Substitutions in a minibinder designed against a cyclo-malto-dextrinase C-terminal domain-containing protein

The target was a cyclo-malto-dextrinase C-terminal domain-containing protein from Bacteroidota.

Target sequence: MKHYVLQKGVYVYERYLDNKNILVFMNGTSNDVEINLDRYAESIKNRQSGKDVISGRTVSLDNTLKLSPKEILILE

Starting binder sequence: SLAEKRALRRRIKTLTRILRALLGELNDVLNRLEKAGGEEAERLEMRINFLIREIIRTTDDIIMTIRMIQ

A model of the two together, with the target as the first chain:
């Protein structure tokens, strides 16, 4: 299990389950944030997208990830 | 059963609400720590550690609950 703690209330967390990695991105702030995904490249590897298990929507893991205030994405 | 899946989805909604509250509190405590010193800073650091543990536990609960539906 890897996790990354970002300053300013953004938290990134990785969990491996059944040889799948699940990526968790959490914006604990009251502001929109944009996360540069370069620093998580080891956890993202070759993935182009992830599906948020809470909402069912697909998000791009290309270059950046935008998070609304208090948004939680659990990507499988 | 349908009733079991409905209950699990309700649990996910509750856990997600709790997680959002924990993240909000963590952000507040981090902002206060930037301005604190001495014993207040030590108390805030202890609270940060508690909140991080609770955030990790709550996230794991959500993941496990989602797997129970699938």
């Amino acid at each position: 299990m890897k996790h990354y703690v970002l300053q300013k209330g953004v938290y990134v967390y990785e969990r491996y389950l059944d040889n799948k990695n699940i990526l968790v991105f959490m914006n604990g702030t009251s502001n929109d944030v944009e996360i540069n995904l370069d620093r998580y490249a080891e956890s993202i590897k070759n993935r182009q997208s992830g599906k948020d298990v809470i909402s069912g929507r697909t998000v791009s893991l290309d270059n950046t990830l935008k998070l609304s205030p208090k948004e939680i994405l659990i990507l499988e | 059963s349908l009733a079991e899946k409905r209950a699990l989805r309700r649990r996910i909604k509750t856990l997600t609400r709790i997680l959002r509250a924990l993240l909000g509190e963590l952000n507040d405590v981090l902002n206060r720590l930037e301005k604190a010193g001495g014993e207040e800073a030590e108390r805030l650091e202890m609270r940060i550690n508690f909140l991080i543990r609770e955030i990790i536990r709550t996230t794991d609960d959500i993941i496990m609950t989602i797997r129970m539906i699938q």

All structures and outcomes described here were computed, by assessing the interfaces of predicted complexes, and none was measured.

In the first mutant, with the starting binder as the template, Arg67Lys replaced a helix 2 arginine that touched target Leu17 and formed a salt bridge with target Asp18. In the prediction, it looked like neither a better nor a worse binder than the template. Lys67 paired with target Glu76 instead, although near the like charge of target Lys20, so one salt bridge apparently stood in for another.

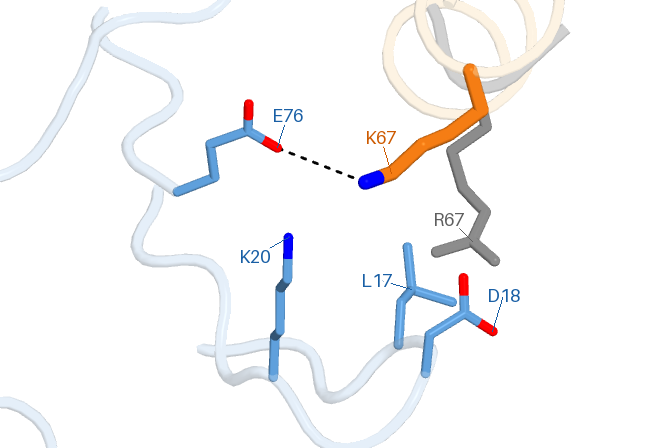
Arg67Lys beside target Leu17, Asp18, Lys20 and Glu76, with the old side chain in gray, the new one in orange and target residues in blue. Dashes in these pictures mark polar contacts in a single prediction; a bond that most other predictions lack is treated as absent in the text.

Asn27Arg changed a helix 1 residue lying against target loop residues Gly28 and Thr29. The predicted association was disfavored relative to the template. Arg27 could not be placed reliably; its positive charge may have been unwelcome near the target's lysines.

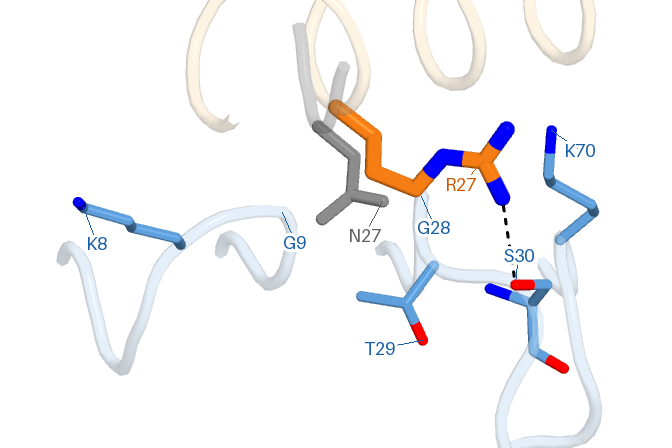
Asn27Arg with target Lys8, Gly28, Thr29 and Lys70.

Leu23Val shortened a helix 1 side chain that contacted target Met26 and Ile72. Predicted binding improved, and this mutant became the template. Val23 touched target Met26 and Gly28, while binder Ile55 gained contact with target Tyr11. The smaller side chain probably let the helices settle more closely against the target.

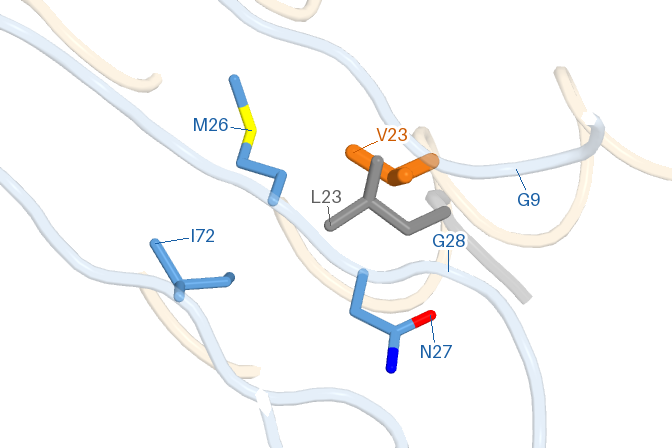
Leu23Val with target Met26, Gly28 and Ile72.

Asn27Tyr replaced an asparagine that now rested on target Gly9 and Thr29. As modelled, the mutant looked about as good a binder as the template, which was kept. Tyr27 retained both contacts, binder Leu26 and Leu30 reached target Tyr11 and Leu6, respectively, and binder Thr59 hydrogen-bonded to target Tyr13. The site seemed to tolerate a large neutral residue, although the added contacts brought no evident benefit.

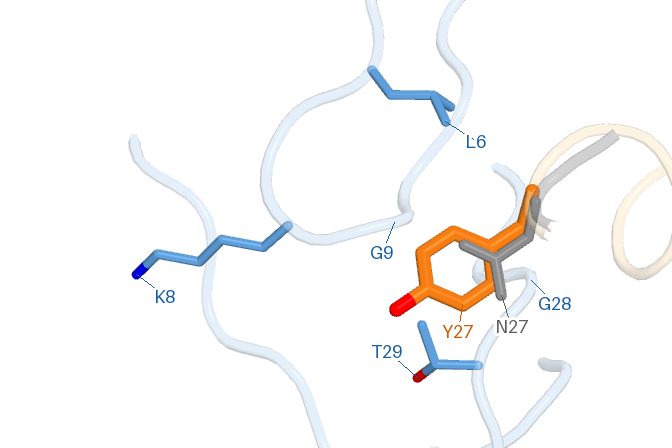
Asn27Tyr with target Leu6, Gly9 and Thr29.

Thr59Asp introduced a charge where helix 2 met target strand residues Tyr13 and Val24. The computed association was less favorable than the template's. Asp59 touched and hydrogen-bonded to target Tyr13 but lost Val24, and binder Ile55 parted from target Tyr11. The hydrogen bond probably could not repay the cost of stripping water from a carboxylate on this nonpolar surface.

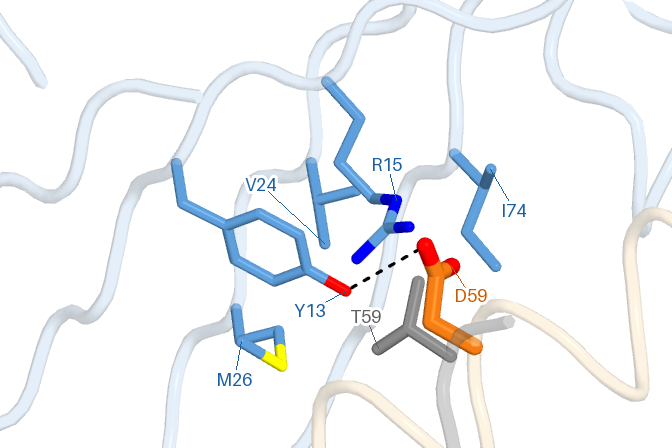
Thr59Asp with target Tyr13, Val24 and Met26.

Thr59Tyr put an aromatic ring at the same site over target Tyr13 and Val24. Binding was predicted to be reduced. No dependable placement emerged for Tyr59, and the ring may have been too large for the space between helix and strands.

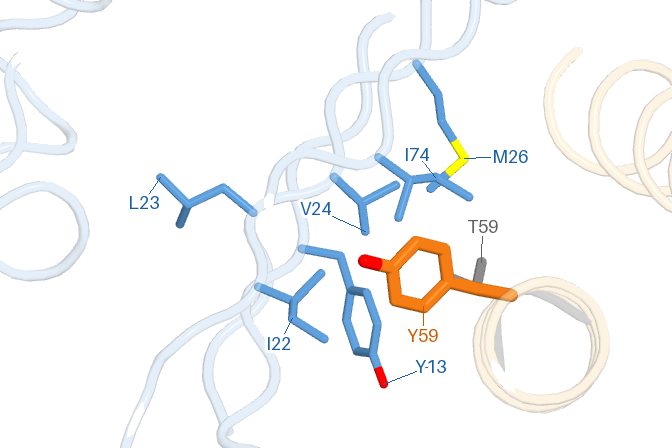
Thr59Tyr, laid onto the template's pose, with target Tyr13, Val24, Met26 and Ile74.

Asp60Pro removed a helix 2 aspartate that lay against target Arg15 and formed a salt bridge with it. The mutant looked like a far worse binder than the template in the prediction. The position of Pro60 was uncertain. Proline lacks both the charge and a backbone amide hydrogen, so it likely disturbed the helix as well as removing the ion pair.

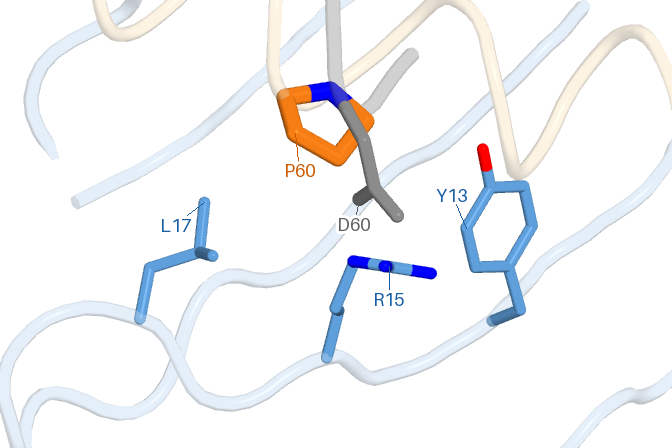
Asp60Pro with target Tyr13, Arg15 and Leu17.

Ile62Trp enlarged a helix 2 residue in contact with target Ile74. For this mutant, the modelled association was strongly disfavored relative to the template. Trp62 had no well-defined placement, possibly because the bulky indole could not fit where isoleucine had.

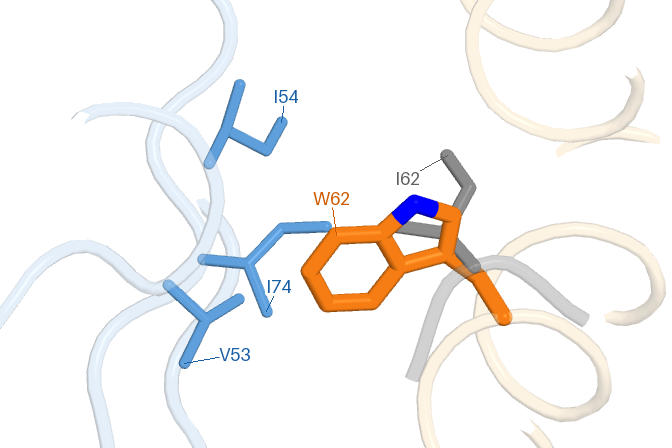
Ile62Trp with target Val53, Ile54 and Ile74.

Ile55Phe altered a helix 2 residue that touched target Tyr11 and Met26. Predicted binding declined. Phe55 kept target Met26 but exchanged Tyr11 for Tyr13 and Val24, while binder Thr59 lost its own contact with Val24. The ring appeared to compete with its neighbor for the same surface.

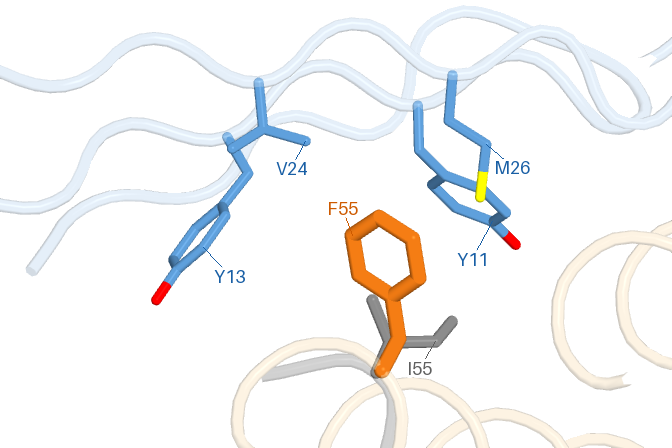
Ile55Phe with target Tyr11, Tyr13, Val24 and Met26.

Ile62Phe exchanged the isoleucine resting on target Ile74 for an aromatic residue. The modelled mutant looked like a worse binder than the template. Phe62 reached target Val53 and Ile54 as well as Ile74, but binder Leu19 lost contact with target Met26. As with tryptophan, extra bulk here may have shifted the binder at the expense of packing elsewhere.

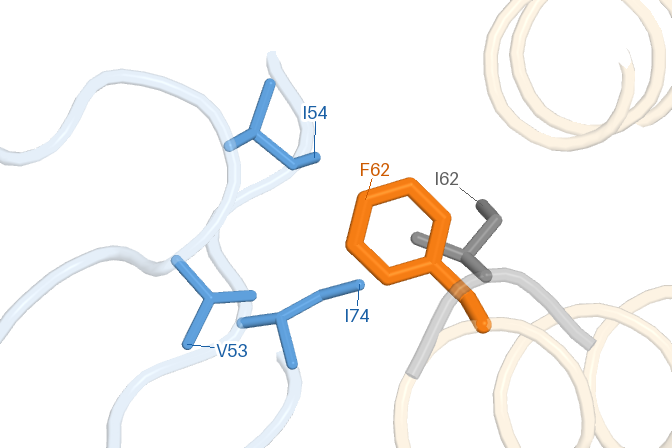
Ile62Phe with target Val53, Ile54 and Ile74.

Val23Gln placed a longer, polar side chain where valine touched target Met26 and Gly28. Association was predicted to be less favorable than for the template. Gln23 could not be positioned with confidence, consistent with a tight site better suited to a small nonpolar group.

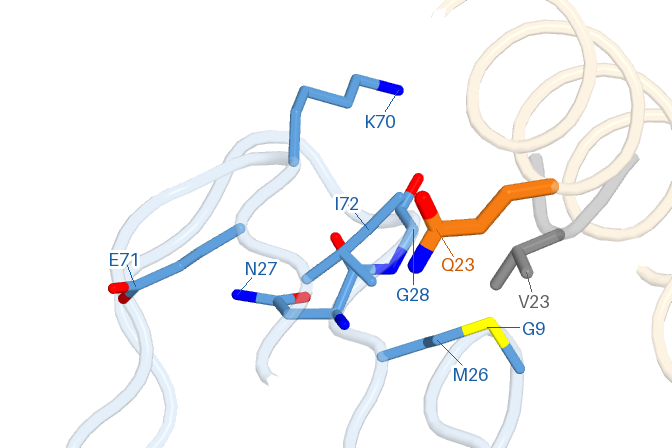
Val23Gln with target Met26, Gly28 and Ile72.

Arg20Asp reversed the charge of a helix 1 residue that hydrogen-bonded to the backbone of target Lys70 and lay along target Ile72. Computed binding was reduced. The placement of Asp20 was unresolved, but a short carboxylate could presumably supply neither arginine's reach nor its hydrogen-bond donors.

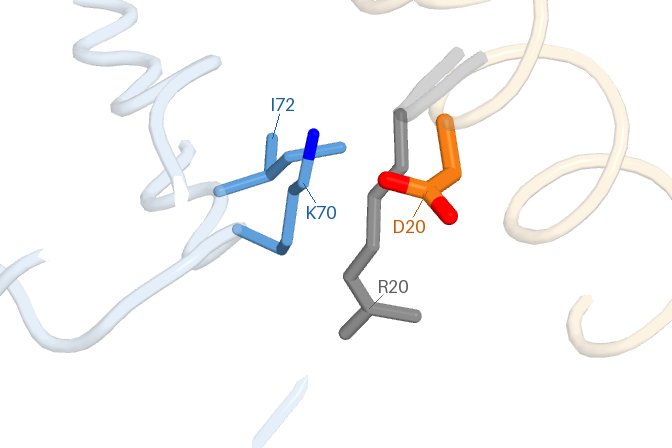
Arg20Asp with target Lys70 and Ile72.

Leu30Glu changed a helix 1 leucine that made no consistent contact with the target. In the prediction, the mutant looked like a better binder than the template, and it was carried forward. Glu30 touched and hydrogen-bonded to target Tyr11; binder Asn31 also gained a hydrogen bond to target Lys8, and binder Ile63 met target Arg15. An acceptor for the tyrosine hydroxyl probably helped anchor this part of the helix.

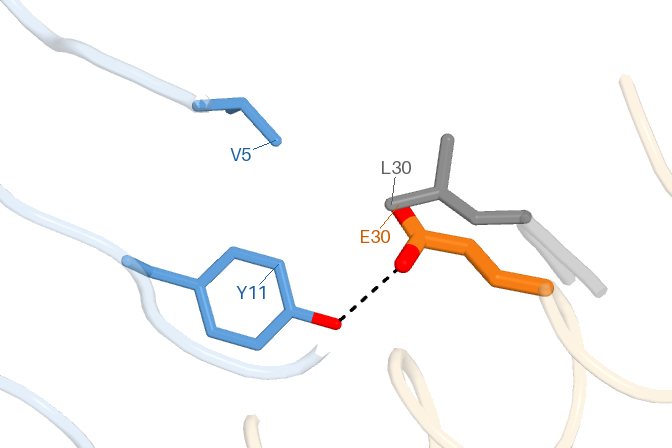
Leu30Glu with target Val5 and Tyr11.

Val23His replaced a valine that, in the new template, contacted target Tyr11 and Met26. The predicted association was disfavored. His23 kept both contacts and added target Asn27, and binder Ile55 and Ile63 reached target Tyr13 and Ile74, respectively. However, binder Asn27 left target Thr29, and target Tyr13 lost its contact with binder Thr59 and its hydrogen bond with binder Asp60. The ring seemed to fit only by displacing other interactions.

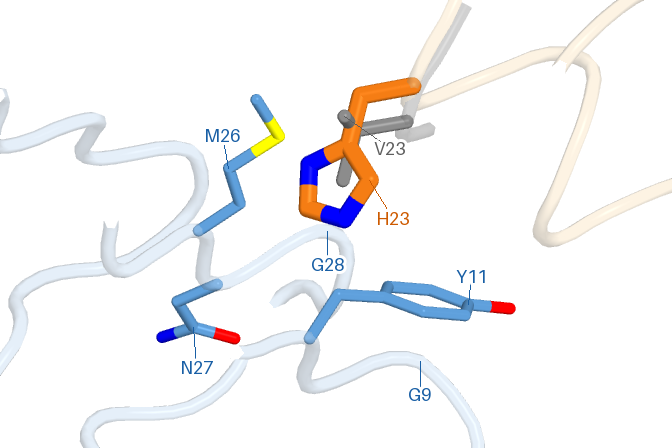
Val23His with target Tyr11, Met26 and Asn27.

Thr59Ile made the residue over target Tyr13 and Val24 fully nonpolar. Modelled binding improved, and this mutant became the template. Ile59 preserved both contacts and extended to target Met26. Isoleucine is β-branched like threonine but has no hydroxyl to bury, which likely suited this hydrophobic patch without crowding it.

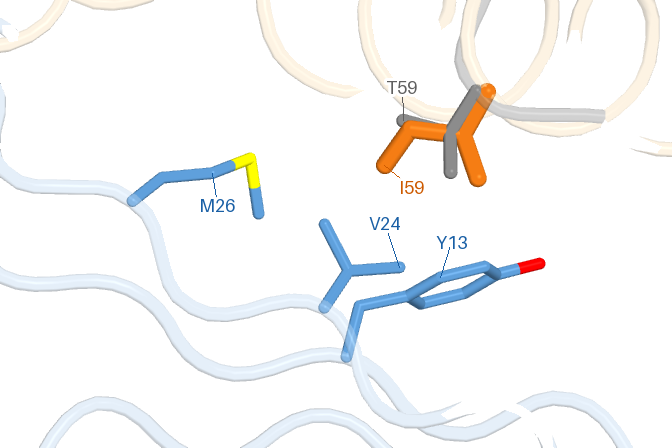
Thr59Ile with target Tyr13, Val24 and Met26.

Glu30Arg reversed the charge of the residue that touched and hydrogen-bonded to target Tyr11. As computed, the mutant looked like a worse binder than the template. Arg30 still lay against the tyrosine but made no hydrogen bond, suggesting that the polar interaction mattered more than contact alone.

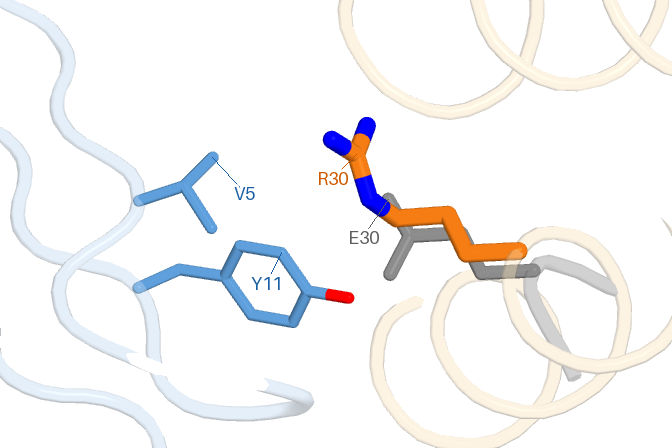
Glu30Arg with target Val5 and Tyr11.

Arg67Trp replaced the arginine that contacted target Leu17 and paired with target Asp18. The modelled association was disfavored relative to the template. Trp67 rested on target Leu17 and Ile22 without a salt bridge. Given that lysine had been tolerated, the loss of positive charge was the likely cause.

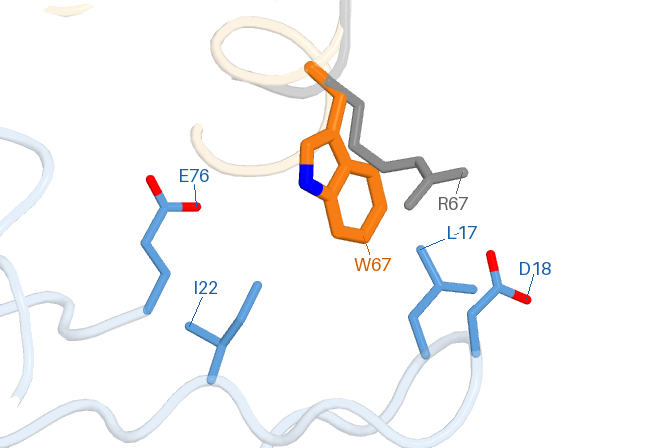
Arg67Trp with target Leu17, Asp18 and Ile22.

Val23Met lengthened the side chain lying against target Tyr11 and Met26. Predicted binding fell sharply. Met23 contacted target Met26, Gly28, Lys70 and Ile72. Binder Glu30 gave up packing against target Tyr11, touching target Lys8 and hydrogen-bonding to the Gly9 backbone; binder Glu34 also met Lys8, and binder Asn27 lost target Thr29. Because methionine is nonpolar, its length was the more likely problem, apparently pushing helix 1 out of position.

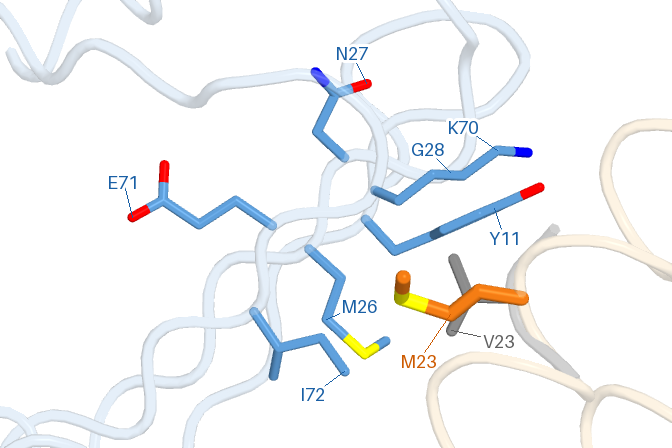
Val23Met with target Tyr11, Met26, Gly28, Lys70 and Ile72.

The best design overall carried Leu23Val, Leu30Glu and Thr59Ile. It was predicted to bind far better than the starting binder, and its interface was modelled with confidence.

Final binder sequence: SLAEKRALRRRIKTLTRILRALVGELNDVENRLEKAGGEEAERLEMRINFLIREIIRTIDDIIMTIRMIQ

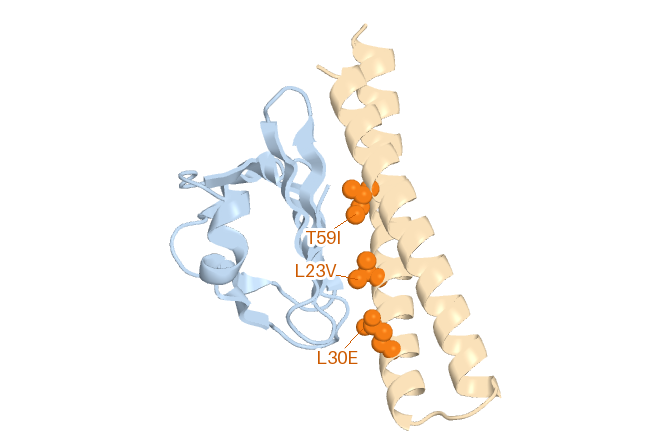
The final complex, with the target in pale blue, the binder in pale orange and side chains that differ from the start as orange spheres.

Overall, the predictions favored closely fitting aliphatic side chains over the target's strands: valine at binder position 23 against target Tyr11 and Met26, isoleucine at 59 against target Tyr13, Val24 and Met26, and isoleucine at 62 against target Ile74. Around this core they favored matched polar partners, namely binder Arg20 for the target Lys70 backbone, binder Glu30 for target Tyr11, binder Asp60 for target Arg15, and a positive residue at binder position 67 for target Asp18 or Glu76. Binder position 27 accepted neutral asparagine or tyrosine more readily than arginine.

The predictions disfavored every larger residue tested at binder position 23, aromatic rings at 55, 59, 62 and 67, aspartate at 20 or 59, arginine at 30 and proline at 60. Bulkier side chains often touched more of the target while costing their neighbors contacts, so fit appeared to matter more than reach.